# Substitutions in a minibinder against plasmid stability protein StbB

Target, plasmid stability protein StbB: MILLDTNVISEPQRREPNAHVLDWIDAQALETLYLSTITVAELRAGIALMPVGKRQDSLRENLEKHLLPMFANRVLSFDMTCTKAYAELLAKSRAAGLAVETADAFIAAIALANGFTVATRDTGPFEAAGLNVINPWEA

Starting minibinder: VKEEIRRVYEEFAAQGRLSMAIIYAYAASAADGLTPEARRAATLENLRRGGRDPELLRELFRLFHDSQ

A model of the two together, with the target as the first chain:
């Protein structure tokens, strides 16, 4: 099972998507690909912060009516089972002198608690947390 | 056109071709902004054939992003 970071799920929607990333995504069985509620929150927040208008409306429709339904039963939440992993990874990162962005820390905690591999462009924070990490840009 | 594109991305999703499904789902949600070029029969035919023509797929990316 693979937890997709925000940058991976966003790549197909970019103006010039990386072909290797698209190929990597399509080589995976869809049933093995998961999102976190953190990534869903980041996607929704990015749209909400855009100027009001037609483009915002189109991106919201795509997210809510098309993209999220593809993952309907494969979205992992940050819940009580993740909280111990979160505390431990923050202590480890601080002891190593590494700053970890809050969103990355929550995603890493979800992956640790559920035993998931993380797919991301920014492997450092997740490797530092002790996760198995795939970088689709280099895979 | 919008409903037709929606059916195609649902077929891609059923086939497990997630990146293609995501691309065409975005096209469906942006359909009001699509130009006649984006809706050309050859582009739609490539969608129906499963997106196997790389040059038509590249044209689709350009048209969707230029229509923004």

The structures and binding outcomes described here are computational predictions, not measurements.

## Isoleucine 23 to valine and alanine 28 to leucine

Both positions lie in binder helix 2, where Ile23 rests against target Pro12 and Ala28 has no consistent partner. Predicted binding is greatly improved, and this candidate becomes the baseline.

Val23 keeps the Pro12 contact, and Leu28 grazes target His66. Binder Met20 now meets target Leu22, and binder Gln68 hydrogen-bonds to target Ser58. The helix may seat better, but neither substitution can be credited alone.

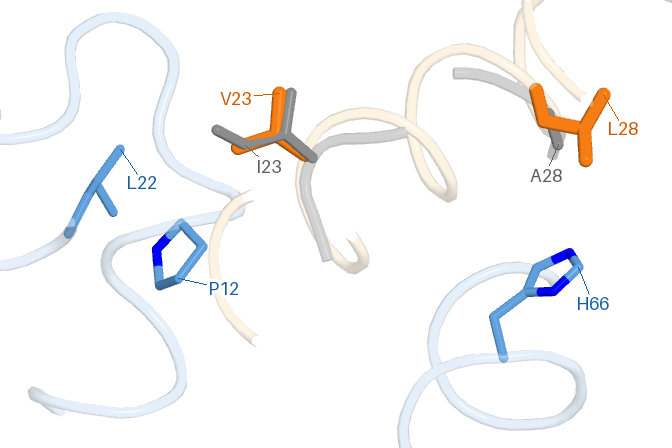
Isoleucine 23 to valine and alanine 28 to leucine, with old side chains gray, new ones orange, and target Pro12, Leu22 and His66 blue. Each close-up shows one of several predicted models, with close polar atoms joined by dashes; the text counts only contacts that most of the models share.

## Aspartate 66 to proline

Asp66, in binder helix 5, forms a salt bridge with target Arg15. Computed binding goes down sharply with proline, and the baseline stands.

No reliable bound arrangement emerges. Proline lacks the amide hydrogen that a helix needs, so backbone distortion may matter more than the lost charge.

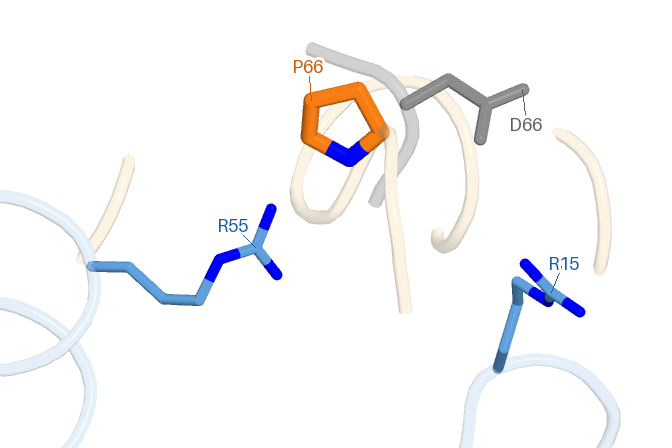
Aspartate 66 to proline, with target Arg15 and Arg55.

## Valine 23 to serine

Binder Val23 lies against the ring of target Pro12. The serine candidate is expected to be a much weaker binder and is dropped.

Its placement on the target is uncertain. A small polar side chain probably covers the nonpolar ring less well than valine or isoleucine.

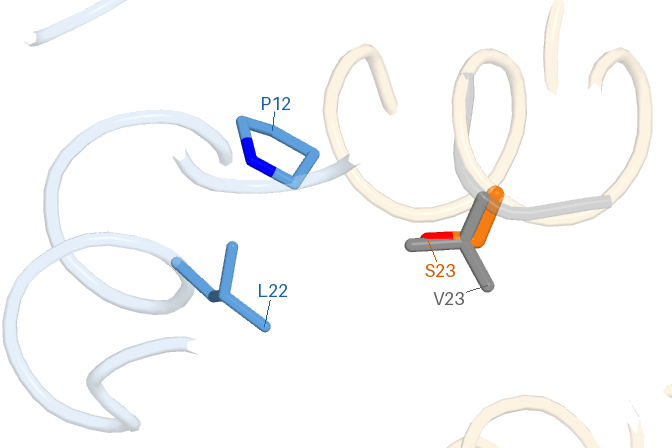
Valine 23 to serine, with target Pro12 and Leu22.

## Phenylalanine 61 to isoleucine

From binder helix 5, Phe61 contacts target Pro12 and Pro17. Predicted affinity increases markedly, and isoleucine enters the baseline.

Ile61 sits against target Arg15 and Pro17. Binder Tyr26 exchanges its backbone hydrogen bond to target Asn62 for a hydrogen bond to target Arg55. A branched aliphatic side chain may fit this target loop better than a broad aromatic ring.

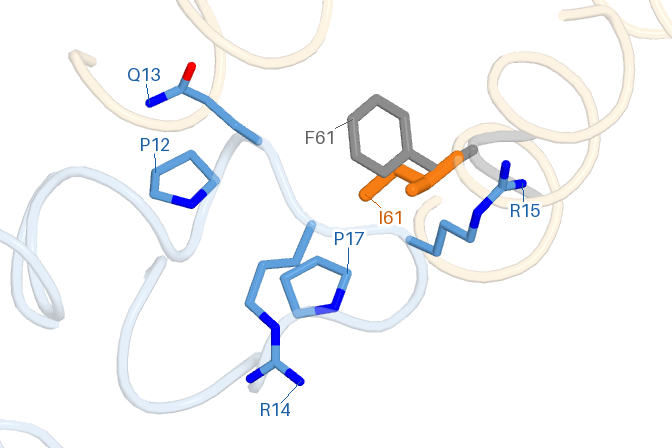
Phenylalanine 61 to isoleucine, with target Pro12, Gln13, Arg14, Arg15 and Pro17.

## Glutamine 68 to glutamate

Gln68, the binder's last residue, touches target Arg55 and hydrogen-bonds to target Ser58. The candidate substantially underperforms in silico, so glutamine stays.

The complex cannot be modelled with confidence. Although a negative charge might seem to suit Arg55, the glutamate side chain cannot donate a hydrogen bond and is costlier to remove from water, either of which could explain the loss.

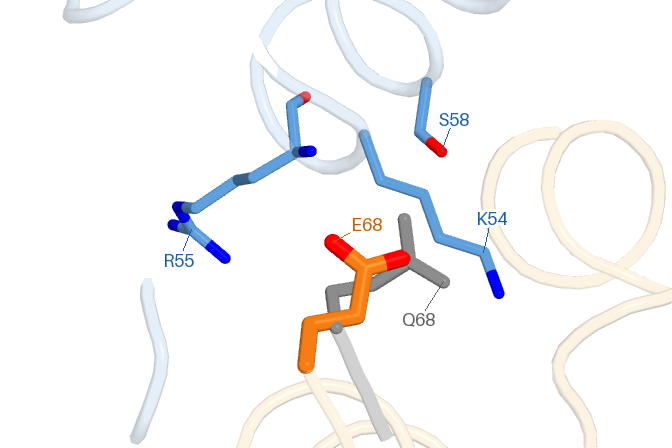
Glutamine 68 to glutamate, with target Lys54, Arg55 and Ser58.

## Serine 19 to alanine

Ser19, in binder helix 2, contacts target Pro12, Leu22 and Ile25. Its hydroxyl hydrogen-bonds to the Leu22 backbone and to target Asp26, which also bonds to the Ser19 backbone. Predicted binding is essentially unchanged, and the baseline keeps serine.

Ala19 preserves the packing and the backbone bond, while binder His65 gains a hydrogen bond to the backbone of target Gln13. The hydroxyl appears dispensable, perhaps because its bonds only replace those made with water.

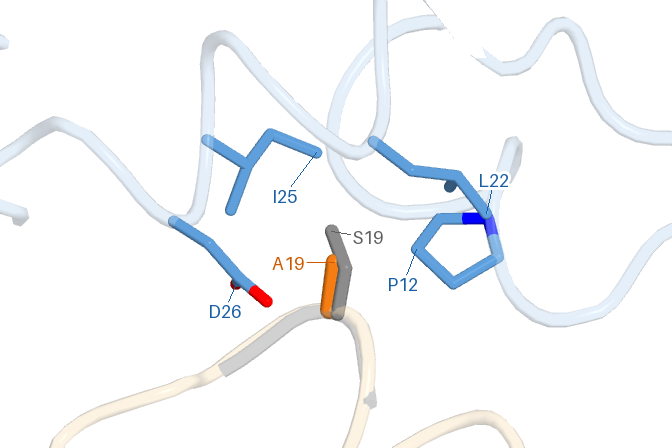
Serine 19 to alanine, with target Pro12, Leu22, Ile25 and Asp26.

## Alanine 25 to leucine and isoleucine 61 to valine

Ala25, in binder helix 2, touches target His66, while binder Ile61 meets target Arg15 and Pro17. Predicted affinity decreases steeply, and neither substitution is kept.

Leu25 contacts target Asn62 and His66, with a backbone hydrogen bond to the former, but Val61 only brushes target Gln13 and Arg14. Despite gains elsewhere, binder Met20 and Ala21 lose contact with target Leu22 and Met70, respectively. Leucine may displace helix 2, or valine may be too short to cover the loop; the effects are not separated.

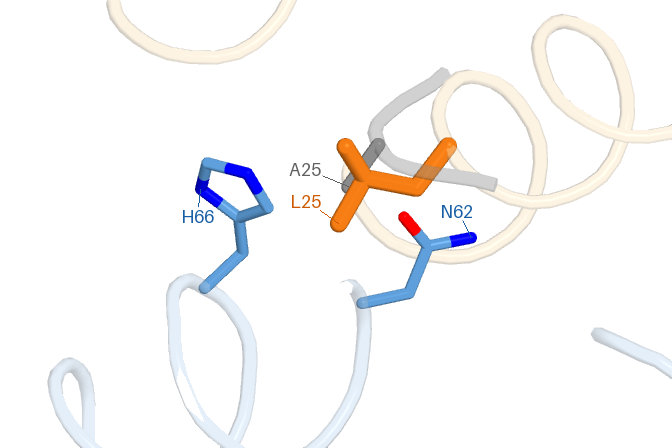
Alanine 25 to leucine, with target Asn62 and His66.

## Proline 54 to alanine

Pro54, in binder helix 5, makes only glancing contact with target Ala19. With alanine, predicted binding is greatly reduced, so proline remains.

Ala54 has no persistent target contact. Binder Arg17 and Met20 lose interactions with target Asp26, while binder Tyr26 and Ser29 gain backbone hydrogen bonds. The local contact does not explain so large an effect; proline's rigidity may help hold the binder's shape.

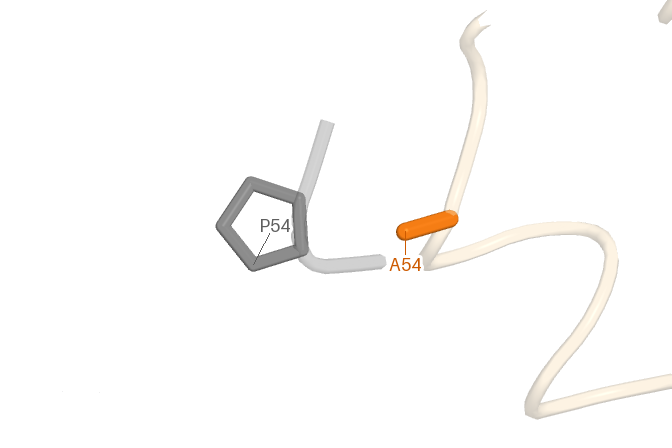
Proline 54 to alanine, with the old binder laid onto the new pose and no target residue near enough to draw.

## Methionine 20 to alanine and proline 54 to alanine

Met20, in binder helix 2, lies against target Leu22 and bonds through its backbone to target Asp26, while binder Pro54 skims target Ala19. This candidate is expected to be a far weaker binder and is set aside.

No dependable pose is obtained. Because alanine 54 alone causes a large drop, the contribution of Met20 remains unresolved.

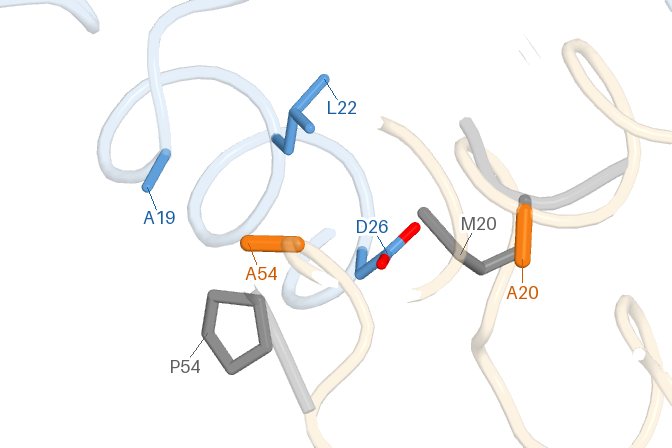
Methionine 20 to alanine and proline 54 to alanine, with target Ala19, Leu22 and Asp26.

## Alanine 25 to glycine

Binder Ala25 rests on target His66. The glycine candidate outperforms the baseline in silico and replaces it.

The Gly25 backbone hydrogen-bonds to His66, and binder Leu28 now packs against that ring. Binder Ile22 and Tyr26 gain backbone hydrogen bonds to target Asn62, although binder Ser19 loses contact with target Ile25. Removing the methyl group probably lets the helix approach more closely, outweighing glycine's usual cost to helix stability.

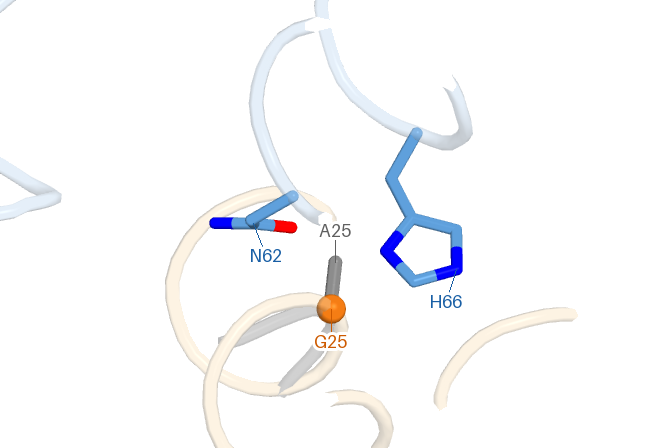
Alanine 25 to glycine, with target Asn62 and His66.

## Leucine 18 to arginine and isoleucine 22 to tyrosine

In binder helix 2, Leu18 nestles among target Ile9, Ile25, Leu30, Met70 and Phe71, and Ile22 contacts target Pro12, Gln13 and Leu67. Computed binding goes down by a wide margin, leaving the baseline as it is.

The new contacts cannot be assigned reliably. Arginine would put a charge in a hydrophobic pocket, and tyrosine may crowd the neighboring site; either or both could be responsible.

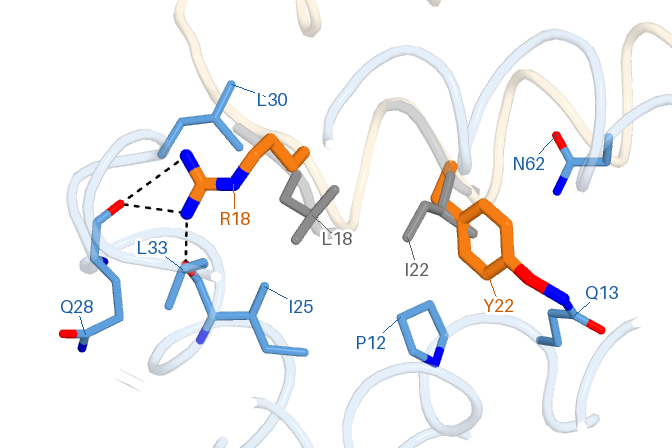
Leucine 18 to arginine and isoleucine 22 to tyrosine, with target residues including Pro12, Gln13, Ile25 and Leu30.

## Serine 29 to alanine

Ser29, in binder helix 2, touches target Ser58 and Glu61 and hydrogen-bonds to the backbone of target Asn62. Predicted affinity stays about level, and the substitution is not adopted.

Ala29 retains the packing without that bond. Binder Tyr9 gains a hydrogen bond to the backbone of target His66, and binder Ser19 regains contact with target Ile25. A small side chain seems sufficient here.

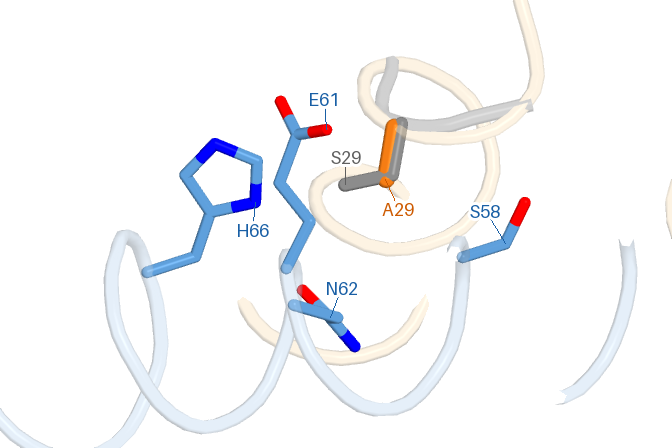
Serine 29 to alanine, with target Ser58, Glu61, Asn62 and His66.

## Serine 19 to alanine alongside Gly25

In the current baseline, binder Ser19 contacts target Pro12 and Leu22 and hydrogen-bonds to target Asp26 and the Leu22 backbone. The alanine candidate performs comparably in silico, and serine is retained.

Ala19 keeps the packing and the backbone bond to Asp26 and also reaches target Ile25, while binder His65 meets target Arg14. Fit again appears to count for more than the hydroxyl.

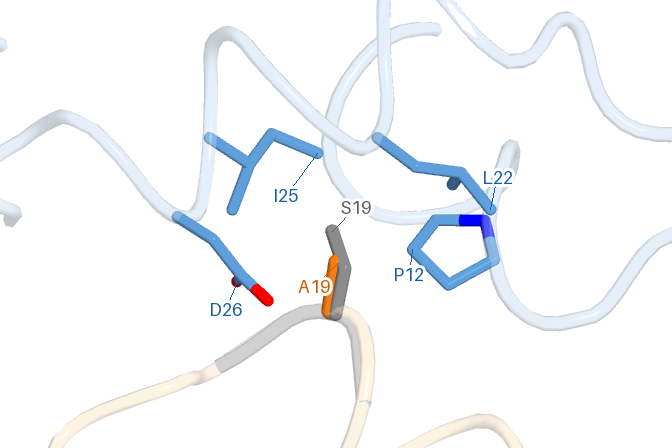
Serine 19 to alanine, beside target Pro12, Leu22, Ile25 and Asp26.

## Tyrosine 26 to phenylalanine

Tyr26, in binder helix 2, lies across target Ser58 and Leu59, with its backbone bonded to target Asn62. Computed binding holds steady, so the baseline keeps tyrosine.

Phe26 makes the same contacts, suggesting that the ring and backbone do the work.

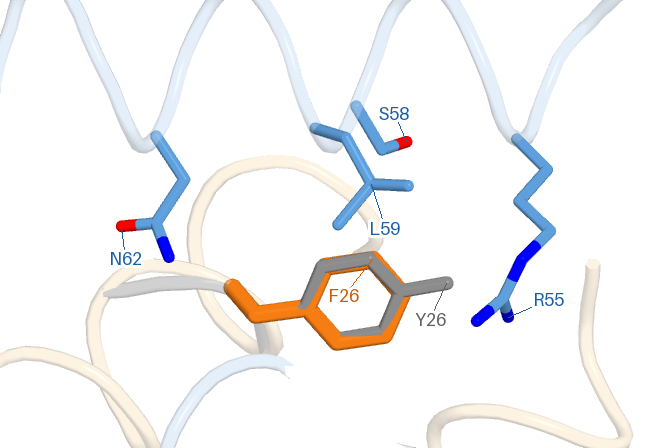
Tyrosine 26 to phenylalanine, with target Arg55, Ser58, Leu59 and Asn62.

## Arginine 17 to threonine

Arg17, in the loop before binder helix 2, packs against target Asp26 and forms a salt bridge with it. Predicted binding is effectively unchanged, and arginine stays.

Thr17 still touches Asp26, but the salt bridge disappears, as does the side-chain hydrogen bond from binder Ser19 to Asp26. Competition from water may leave these interactions with little net value.

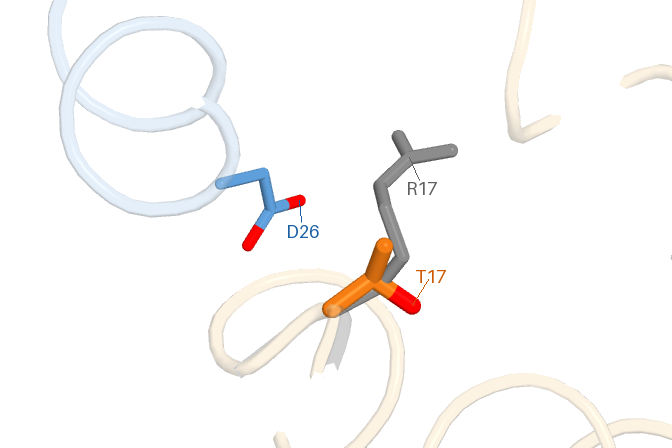
Arginine 17 to threonine, with target Asp26.

## Aspartate 66 to asparagine

Binder Asp66 pairs its charge with target Arg15. The asparagine candidate is expected to bind about as well and is not carried forward.

Asn66 makes only marginal contact with Arg15. The salt bridge thus seems unnecessary, which supports backbone disruption as the reason for proline's effect here.

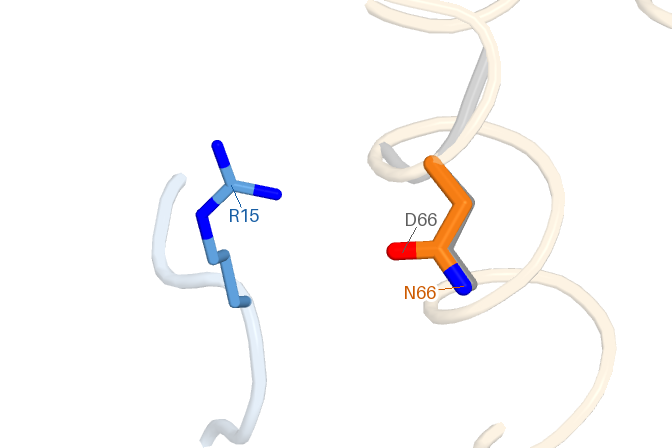
Aspartate 66 to asparagine, with target Arg15.

## The design with Val23, Gly25, Leu28 and Ile61

The best candidate overall combines isoleucine 23 to valine, alanine 25 to glycine, alanine 28 to leucine and phenylalanine 61 to isoleucine. It far outperforms the starting design in silico, and its interface is predicted with confidence.

Final sequence: VKEEIRRVYEEFAAQGRLSMAIVYGYALSAADGLTPEARRAATLENLRRGGRDPELLRELIRLFHDSQ

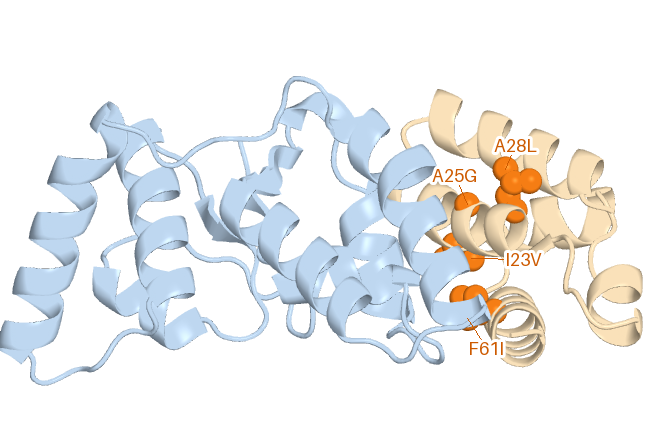
The final complex, with the target pale blue, the binder pale orange and side chains that differ from the start as orange spheres.

## What the predictions favor against StbB

The predictions favor a closely seated, largely nonpolar face on binder helix 2. Leu18 fills the hydrophobic pocket around target Ile25, Met70 and Phe71, while Ile22 and Val23 cover target Pro12. Glycine at binder position 25 appears to bring the backbone within reach of target Asn62 and His66, with Leu28 alongside. Either tyrosine or phenylalanine serves at position 26, and serine or alanine at 19 and 29.

Toward the binder's C terminus, the predictions favor proline at 54, aliphatic isoleucine at 61 against target Arg15 and Pro17, and neutral glutamine at 68 beside target Ser58. The salt bridges from binder Arg17 and Asp66 each appear dispensable.

The predictions argue against serine at binder position 23, alanine at 54, phenylalanine at 61, proline at 66 and glutamate at 68. Arginine 18 with tyrosine 22, and leucine 25 with valine 61, are disfavored as pairs. Overall, computed binding seems to depend more on close nonpolar fit and backbone shape than on most individual polar contacts.